Antibody Fv swaps against valyl-tRNA synthetase

Target, valyl-tRNA synthetase from Bacteroidia (residues unprefixed): MIKHIVMFKLIDFPSAEEKLAKMQEIKERLEALKEKIDYLRAIRVDFNVNPVESWDLILTTELDSLEDVARYAAHPDHVAVSKEVIAAVKADRACVDYSF

Starting Fv (heavy chain H: and light chain L:, each numbered sequentially): VH: EVQLQQSGPELVQPGASVKISCKTSGYIFILLEIHWVKQSHGKSLEWIGGIDNMDGFISYKQSFKDKATLTVDKSSSTAYMELNSLTSEDSAVYYCATNNGPYWGQGTLVTVSA VL: DILLTQSPAILSVSPGERVSFSCRASQSVGNRLHWFQQRINGSPRLLIEYANQRASGIPSRFSGSGSGTDFTLTINSVESEDIADYYCQQRNNLPRTFGSGTKLEIK

This is the structural model for those sequences.
Amino acid sequence: MIKHIVMFKLIDFPSAEEKLAKMQEIKERLEALKEKIDYLRAIRVDFNVNPVESWDLILTTELDSLEDVARYAAHPDHVAVSKEVIAAVKADRACVDYSF
Amino acid sequence: EVQLQQSGPELVQPGASVKISCKTSGYIFILLEIHWVKQSHGKSLEWIGGIDNMDGFISYKQSFKDKATLTVDKSSSTAYMELNSLTSEDSAVYYCATNNGPYWGQGTLVTVSA
Amino acid sequence: DILLTQSPAILSVSPGERVSFSCRASQSVGNRLHWFQQRINGSPRLLIEYANQRASGIPSRFSGSGSGTDFTLTINSVESEDIADYYCQQRNNLPRTFGSGTKLEIK
């Protein structure tokens, strides 16, 4: 089993309200993939609450293998979420994949 | 180990185009972002742009938006940068690198001669 | 664009000395400031990421500090293999930018 974890920092927004609205949209669209990708074992998005840390949100997914991580990454519904909702507002990204 | 292997040096005439390749190995290609950096003789490094191999999203530094074209070929695990309408100001070493920069290509020297 | 100002342009020190490299940003970049080493004819090598975290395989004599606008790279005991140019980079804002570099010379 693979835990695939991604952190995102978003670009600057005109207001905290607009930033939170975008973060909520990202959460909703990513978590909806659970119903569309049958080999995706778990998915959740959480928001950073620590103001001294600069990451804004974390995506946690579980897949059976690194091959399935690649299948998930290339899945049309995942690519659509990334392209339509995340790519234009993503300023930084970090990732770790570990076995459990 | 992740490796980025760039195409060899280019000697080209003004007005021509050049396409530099950056072949990756040792990691799943679509999980990478590839960024391109210019280094002119005796000068600092300048970020050109980056491409997310998964969704094809590209960001360019504004000054390079009409100069450079970033593409990927997933089947060969290769990223490309095409530079058009070359002038002597485009003579430099060009690097590809992964998103956070632990892995860099060896650089590609482009020389634009009159 | 965020301007990164590195000073001095050249550092000349003896082996075993402590040396510090300065990088100042024109506006806050939080902790998203990274340090690279470039030896002659070499590609950039990541030394420090996120102001103070050594990259994998980097010797413990290298350390980073700072946040916001003022950042320092330190080599606590310089070795001859450390002869190189050193660059800071910010990734807090697009476009990503690099400093002008500091050349380290060993006497």

All structures and outcomes here are computed predictions, with no experimental confirmation.

1. In the starting design, H:Tyr27 grazes the target's Asp97, and H:Ile30 rests on helix residues Ala70, Ala73 and Ala74. Is H:Y27R/H:I30L likely to hurt the interaction? Result: Yes, it is predicted to. The mutant cannot be placed reliably, so contacts do not show which swap is responsible.

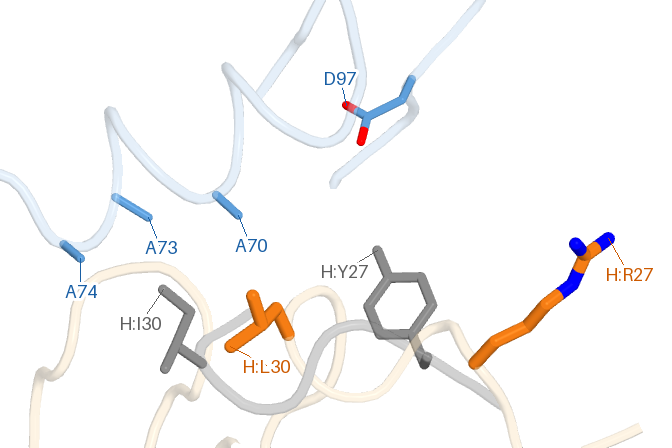
H:Y27R/H:I30L near Ala70, Ala73, Ala74 and Asp97, with old side chains gray, new ones orange and target residues blue. The close-ups each come from a single predicted structure, whose polar contacts are dashed; only those that persist from model to model count as bonds in the text.

2. H:Met54 lies against Ala73, His78 and Val79, while H:Asp55 hydrogen-bonds to Ser82 and touches Lys83. What does H:M54V/H:D55T do to the strength of the complex? Result: It weakens the modelled complex and leaves its arrangement uncertain. Short, branched valine may lack methionine's reach, though the threonine could also contribute.

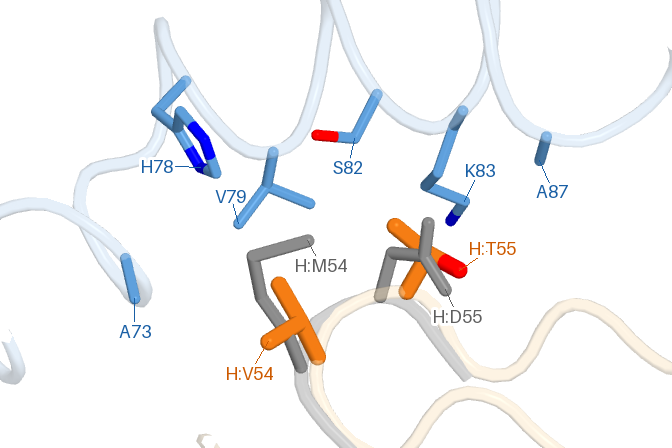
H:M54V/H:D55T near Ala73, His78, Val79, Ser82 and Lys83.

3. L:Arg32 forms a salt bridge with Asp92 and hydrogen-bonds to Ser54, but sits against the similarly charged Lys9. Does L:R32K retain less affinity than the starting design? Result: Yes, less is predicted, with no dependable binding geometry. Lysine keeps the positive charge but probably cannot reproduce arginine's spread of hydrogen bonds.

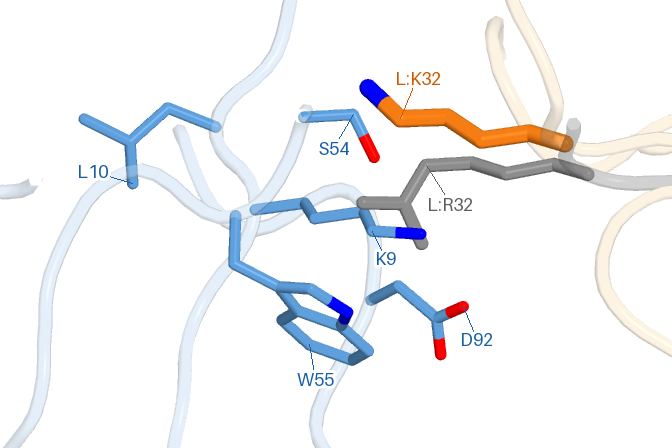
L:R32K near Lys9, Ser54, Trp55 and Asp92.

4. H:Ile30 and H:Met54 cover the helical patch around Ala73. Is H:I30P/H:M54V harmful or helpful? Result: Harmful, according to the prediction, which finds no convincing placement. Proline may distort the loop, and valine may fall short of the helices. The starting design remains the best so far.

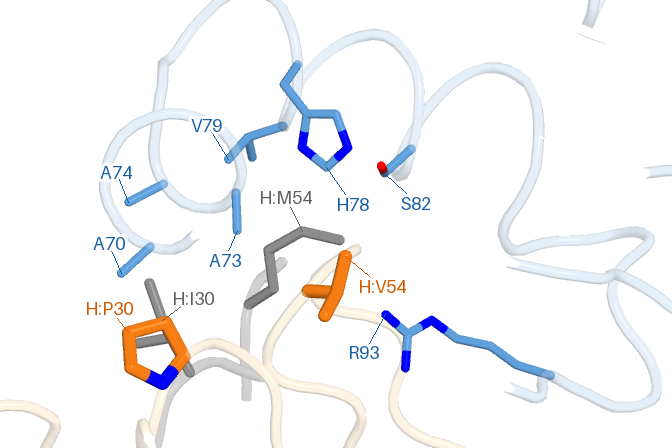
H:I30P/H:M54V near Ala70, Ala73, Ala74, His78 and Val79.

5. L:Asn92, in CDR-L3, only brushes Lys9. With L:N92W, is binding tightened or loosened? Result: Tightened, as modelled, and the swap is kept. L:Trp92 lies against Lys9 and Ser54, hydrogen-bonds to Asp12 and bonds through its backbone to Lys9. L:Asn93 gains hydrogen bonds to Asp12 and L:Arg91 a salt bridge to the target's Asp92, although H:Ile30 leaves Ala73. The broad indole seems to settle the whole loop against the target.

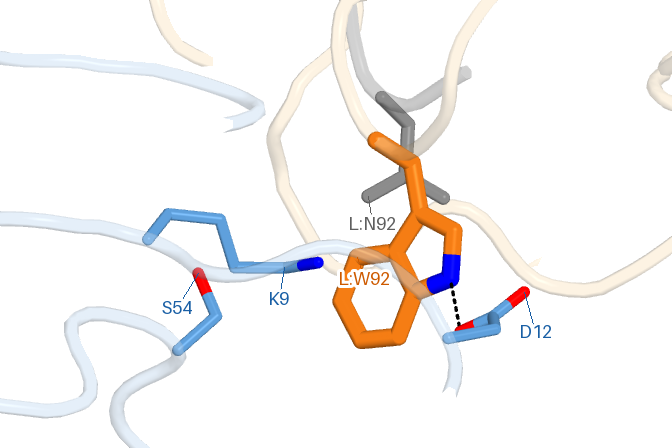
L:N92W near Lys9, Asp12 and Ser54.

6. H:Glu33 pairs with the oppositely charged Lys90, as L:Arg32 does with Asp92. Is H:E33Y/L:R32N likely to hurt the interaction? Result: Yes, it is expected to hurt greatly, and the Fv's position becomes unclear. Both swaps remove a salt-bridging charge, a plausible cost that cannot be divided between them.

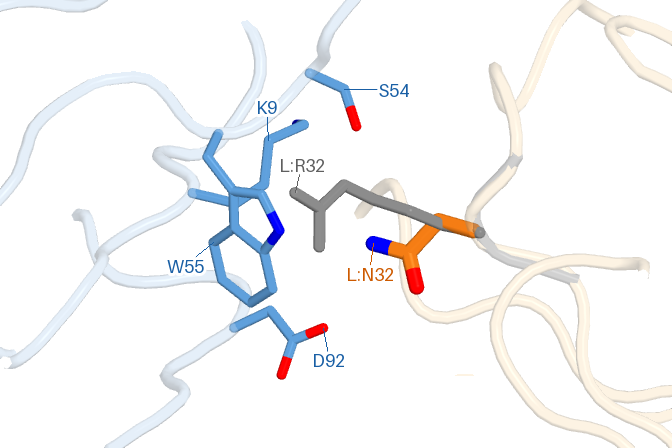
L:R32N overlaid on the earlier pose, near Lys9, Ser54, Trp55 and Asp92.

7. L:Asn93 hydrogen-bonds to the side chain and backbone of Asp12. What does L:N93F do to the strength of the complex? Result: It sharply reduces the predicted strength, and no trustworthy structure emerges. Phenylalanine's ring cannot make those bonds, which suggests that this site needs a polar partner.

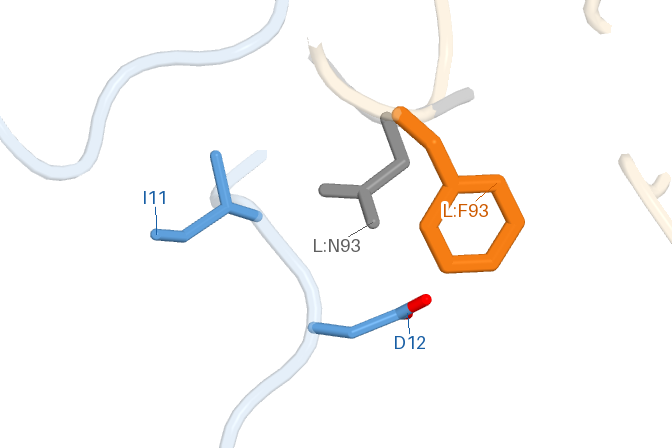
L:N93F overlaid on the earlier pose, near Ile11 and Asp12.

8. H:Phe57 covers Ala87 and Ala88, and L:Asn93 holds Asp12. Does H:F57K/L:N93Q retain less affinity than the best design so far? Result: Yes, far less is predicted, with the binding mode unresolved. Lysine brings charge to a nonpolar patch, and the longer glutamine may misalign with Asp12. Either could account for the loss.

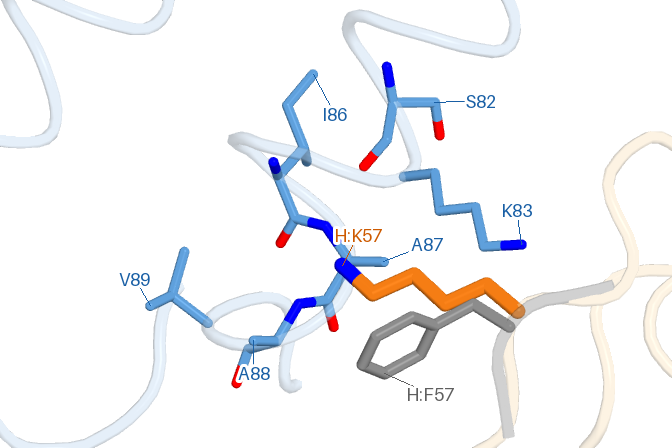
H:F57K overlaid on the earlier pose, near Ile86, Ala87 and Ala88.

9. L:Tyr50 leans on Trp55 and hydrogen-bonds to Asp92, while L:Leu94 touches Ile11. Is L:Y50L/L:L94E harmful or helpful? Result: Very harmful in the model, which cannot seat the Fv reliably. Leucine lacks tyrosine's ring and hydroxyl, and charged glutamate is presumably a poor neighbor for Ile11.

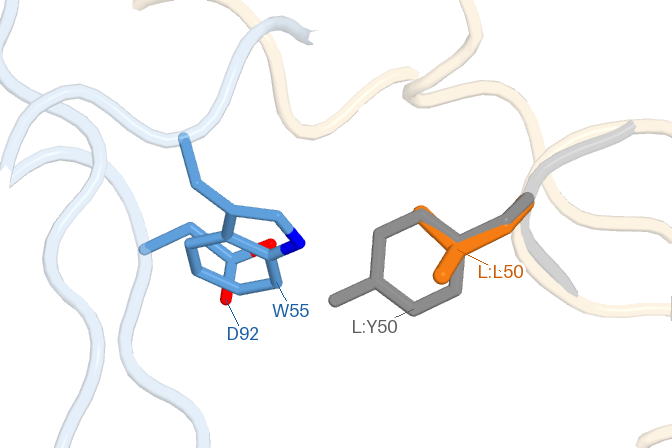
L:Y50L overlaid on the earlier pose, near Trp55 and Asp92.

10. H:Asn99, in CDR-H3, hydrogen-bonds to the backbone of Arg93. L:Arg32 contacts Ser54, Trp55 and Asp92, still close to Lys9. With H:N99Q/L:R32H, is binding tightened or loosened? Result: Greatly tightened, by prediction, and both swaps carry forward. L:His32 nestles against Lys9, Trp55 and Asp92 and hydrogen-bonds to Ser54 and Asp92. H:Gln99 makes no lasting contact, but H:Asn100 takes over the bond to Arg93. Largely neutral histidine may ease repulsion from Lys9 while preserving polar contacts, though neither swap is tested alone.

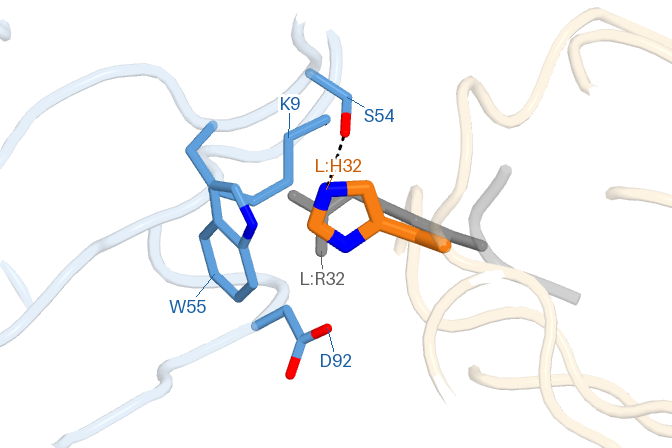
L:R32H near Lys9, Ser54, Trp55 and Asp92.

11. L:Tyr50 now touches both Trp55 and Asp92, hydrogen-bonding to the latter. Is L:Y50H likely to hurt the interaction? Result: No, predicted binding stays about the same, and tyrosine is retained. L:His50 keeps the Trp55 contact and the Asp92 bond, while L:His32 adds a bond to the backbone of Ser54. Another polar aromatic ring apparently does the same job.

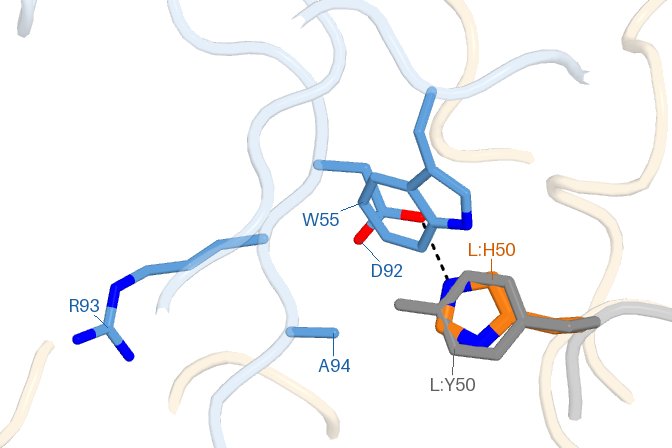
L:Y50H near Trp55 and Asp92.

12. L:Tyr50 spans Trp55 and Asp92, and L:Arg91 forms a salt bridge with that aspartate. Is binding preserved, improved or reduced following L:Y50R/L:R91K? Result: Reduced, as computed. L:Lys91 maintains the bridge and L:Arg50 still meets Trp55, but the tyrosine's bond to Asp92 is gone, as is that from H:Asn100 to Arg93. These missing bonds may explain the decline.

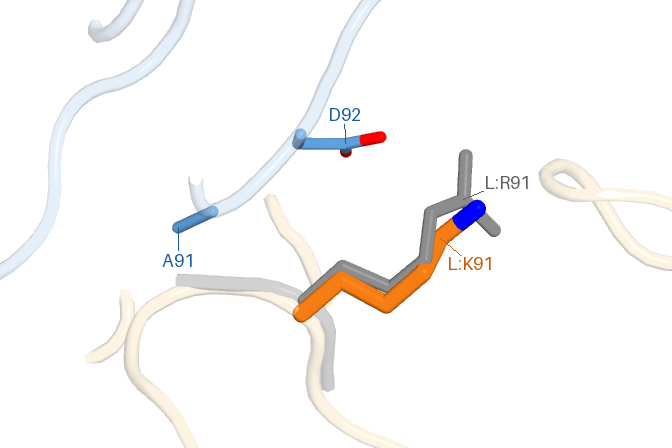
L:R91K near Ala91 and Asp92.

13. H:Met54 contacts Ala73 and His78, while L:Trp92 engages Lys9 and Asp12. What does H:M54Y/L:W92Q do to the strength of the complex? Result: It weakens the modelled complex severely, leaving no clear docking position. Rigid tyrosine may fit the helices poorly, and glutamine offers Lys9 much less surface than tryptophan does.

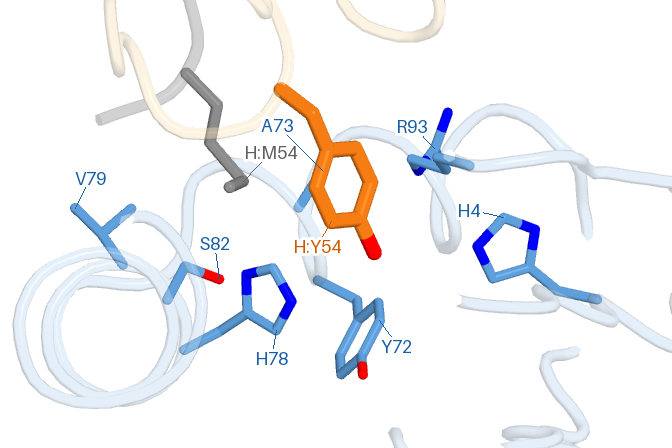
H:M54Y near Tyr72, Ala73, His78 and Val79.

14. In CDR-L1, L:Gly30 skims Ser54 and L:Asn31 hydrogen-bonds to it. Does L:G30L/L:N31S retain less affinity than the best design so far? Result: Yes, much less is expected. L:Leu30 gains packing against Ser54, but L:Ser31 hardly reaches it, and H:Asp55 loses a bond to the backbone of Lys83. These changes seem small for so large a drop; the loop may also need glycine's flexibility.

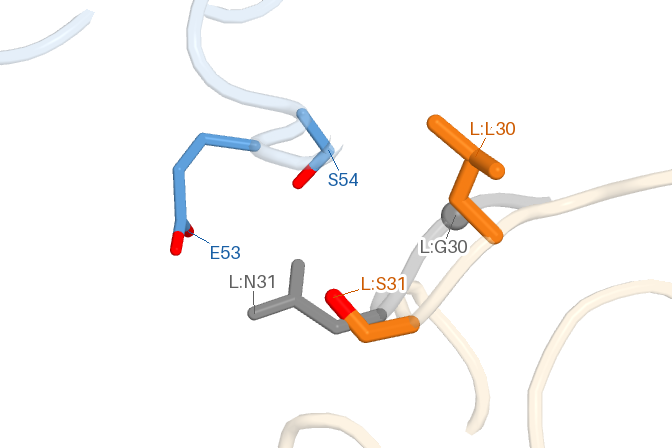
L:G30L/L:N31S near Glu53 and Ser54.

15. H:Ile30 touches Ala74, and L:His32 sits among Lys9, Ser54, Trp55 and Asp92. Is H:I30L/L:H32Q harmful or helpful? Result: Strongly harmful, the prediction suggests, and the geometry is too uncertain to read. Glutamine may not replace the ring's packing, but H:I30L also appears in mutant 1 and could share the blame.

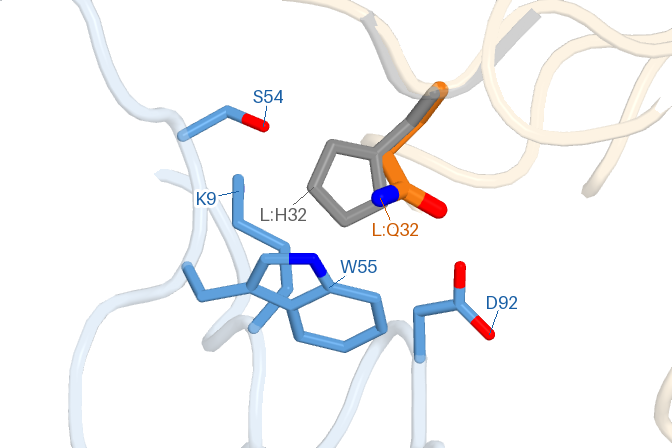
L:H32Q overlaid on the earlier pose, near Lys9, Ser54, Trp55 and Asp92.

16. H:Pro102, in CDR-H3, has no persistent target contact, while L:Arg91 pairs with Asp92. With H:P102V/L:R91Q, is binding tightened or loosened? Result: Tightened in the model, making this the best design so far. L:Gln91 stays against Asp92 and replaces the salt bridge with a hydrogen bond. H:Val102 still makes no regular contact, and H:Asn100 loses its bond to Arg93. The contacts do not explain the gain, which could come from either swap.

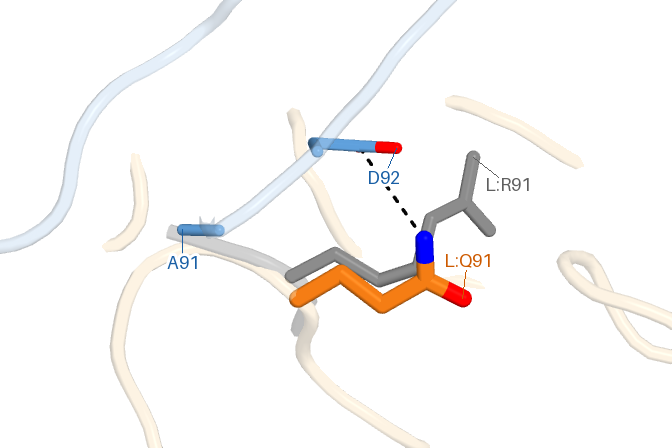
L:R91Q near Ala91 and Asp92.

17. L:Asn31 now only grazes Ser54, while L:Trp92 contacts Lys9, Asp12 and Ser54. Is binding preserved, improved or reduced following L:N31I/L:W92N? Result: Predicted binding is reduced. L:Ile31 just brushes Ser54 and Trp55. L:Asn92 hydrogen-bonds to Lys9 but lacks the indole's packing and Asp12 bond. L:Gln27 also releases Asp12, and L:Asn93 loses part of its hold there, suggesting that tryptophan supports its neighbors.

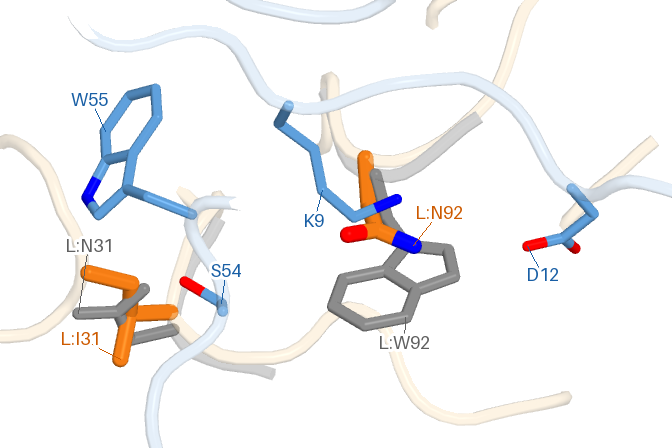
L:N31I/L:W92N near Lys9, Asp12, Ser54 and Trp55.

18. H:Ile30 rests on Ala74, and L:Trp92 covers Lys9 and Ser54 while bonding to Asp12. Is H:I30V/L:W92N likely to hurt the interaction? Result: Yes, weaker binding is predicted. The shorter H:Val30 loses steady contact, and L:Asn92 keeps only hydrogen bonds to Lys9. Lost packing at either site probably contributes.

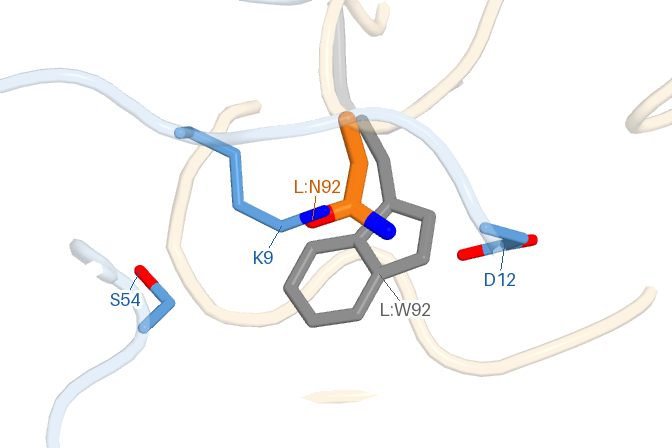
L:W92N near Lys9, Asp12 and Ser54.

The best design overall is mutant 16, carrying H:N99Q/H:P102V/L:R32H/L:R91Q/L:N92W. It is predicted to bind far better than the starting design, with moderate confidence in the modelled interface.

Final sequence: VH: EVQLQQSGPELVQPGASVKISCKTSGYIFILLEIHWVKQSHGKSLEWIGGIDNMDGFISYKQSFKDKATLTVDKSSSTAYMELNSLTSEDSAVYYCATQNGVYWGQGTLVTVSA VL: DILLTQSPAILSVSPGERVSFSCRASQSVGNHLHWFQQRINGSPRLLIEYANQRASGIPSRFSGSGSGTDFTLTINSVESEDIADYYCQQQWNLPRTFGSGTKLEIK

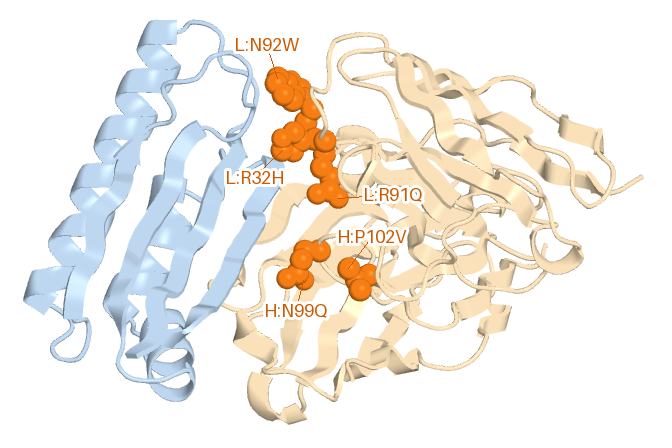
The whole final complex, with the target pale blue, the binder pale orange and side chains that differ from the start as orange spheres.

The predictions favor a light chain that meets the target's Lys9, Asp12, Ser54, Trp55 and Asp92 with side chains able both to pack and to hydrogen-bond. L:Trp92 has the clearest support, since it helps on its own. Around it, the favored residues are L:Asn93 facing Asp12, and L:Tyr50 or L:His50 against Trp55. L:His32 and L:Gln91 suggest that Asp92 needs no salt bridge, although each arrives together with a CDR-H3 swap.

On the heavy chain, the predictions favor keeping the acidic H:Glu33 and H:Asp52 at Lys90, H:Asp55 at Ser82 and Lys83, and the nonpolar H:Ile30, H:Met54 and H:Phe57 on the helices. That advice rests on modelled contacts and paired swaps, so individual contributions are uncertain.

The clearest swaps to avoid are L:R32K and L:N93F. More tentatively, the paired swaps argue against placing charge beside Ile11 or Ala87 and Ala88, shrinking the side chains that pack against the target, and disturbing L:Gly30 and L:Asn31.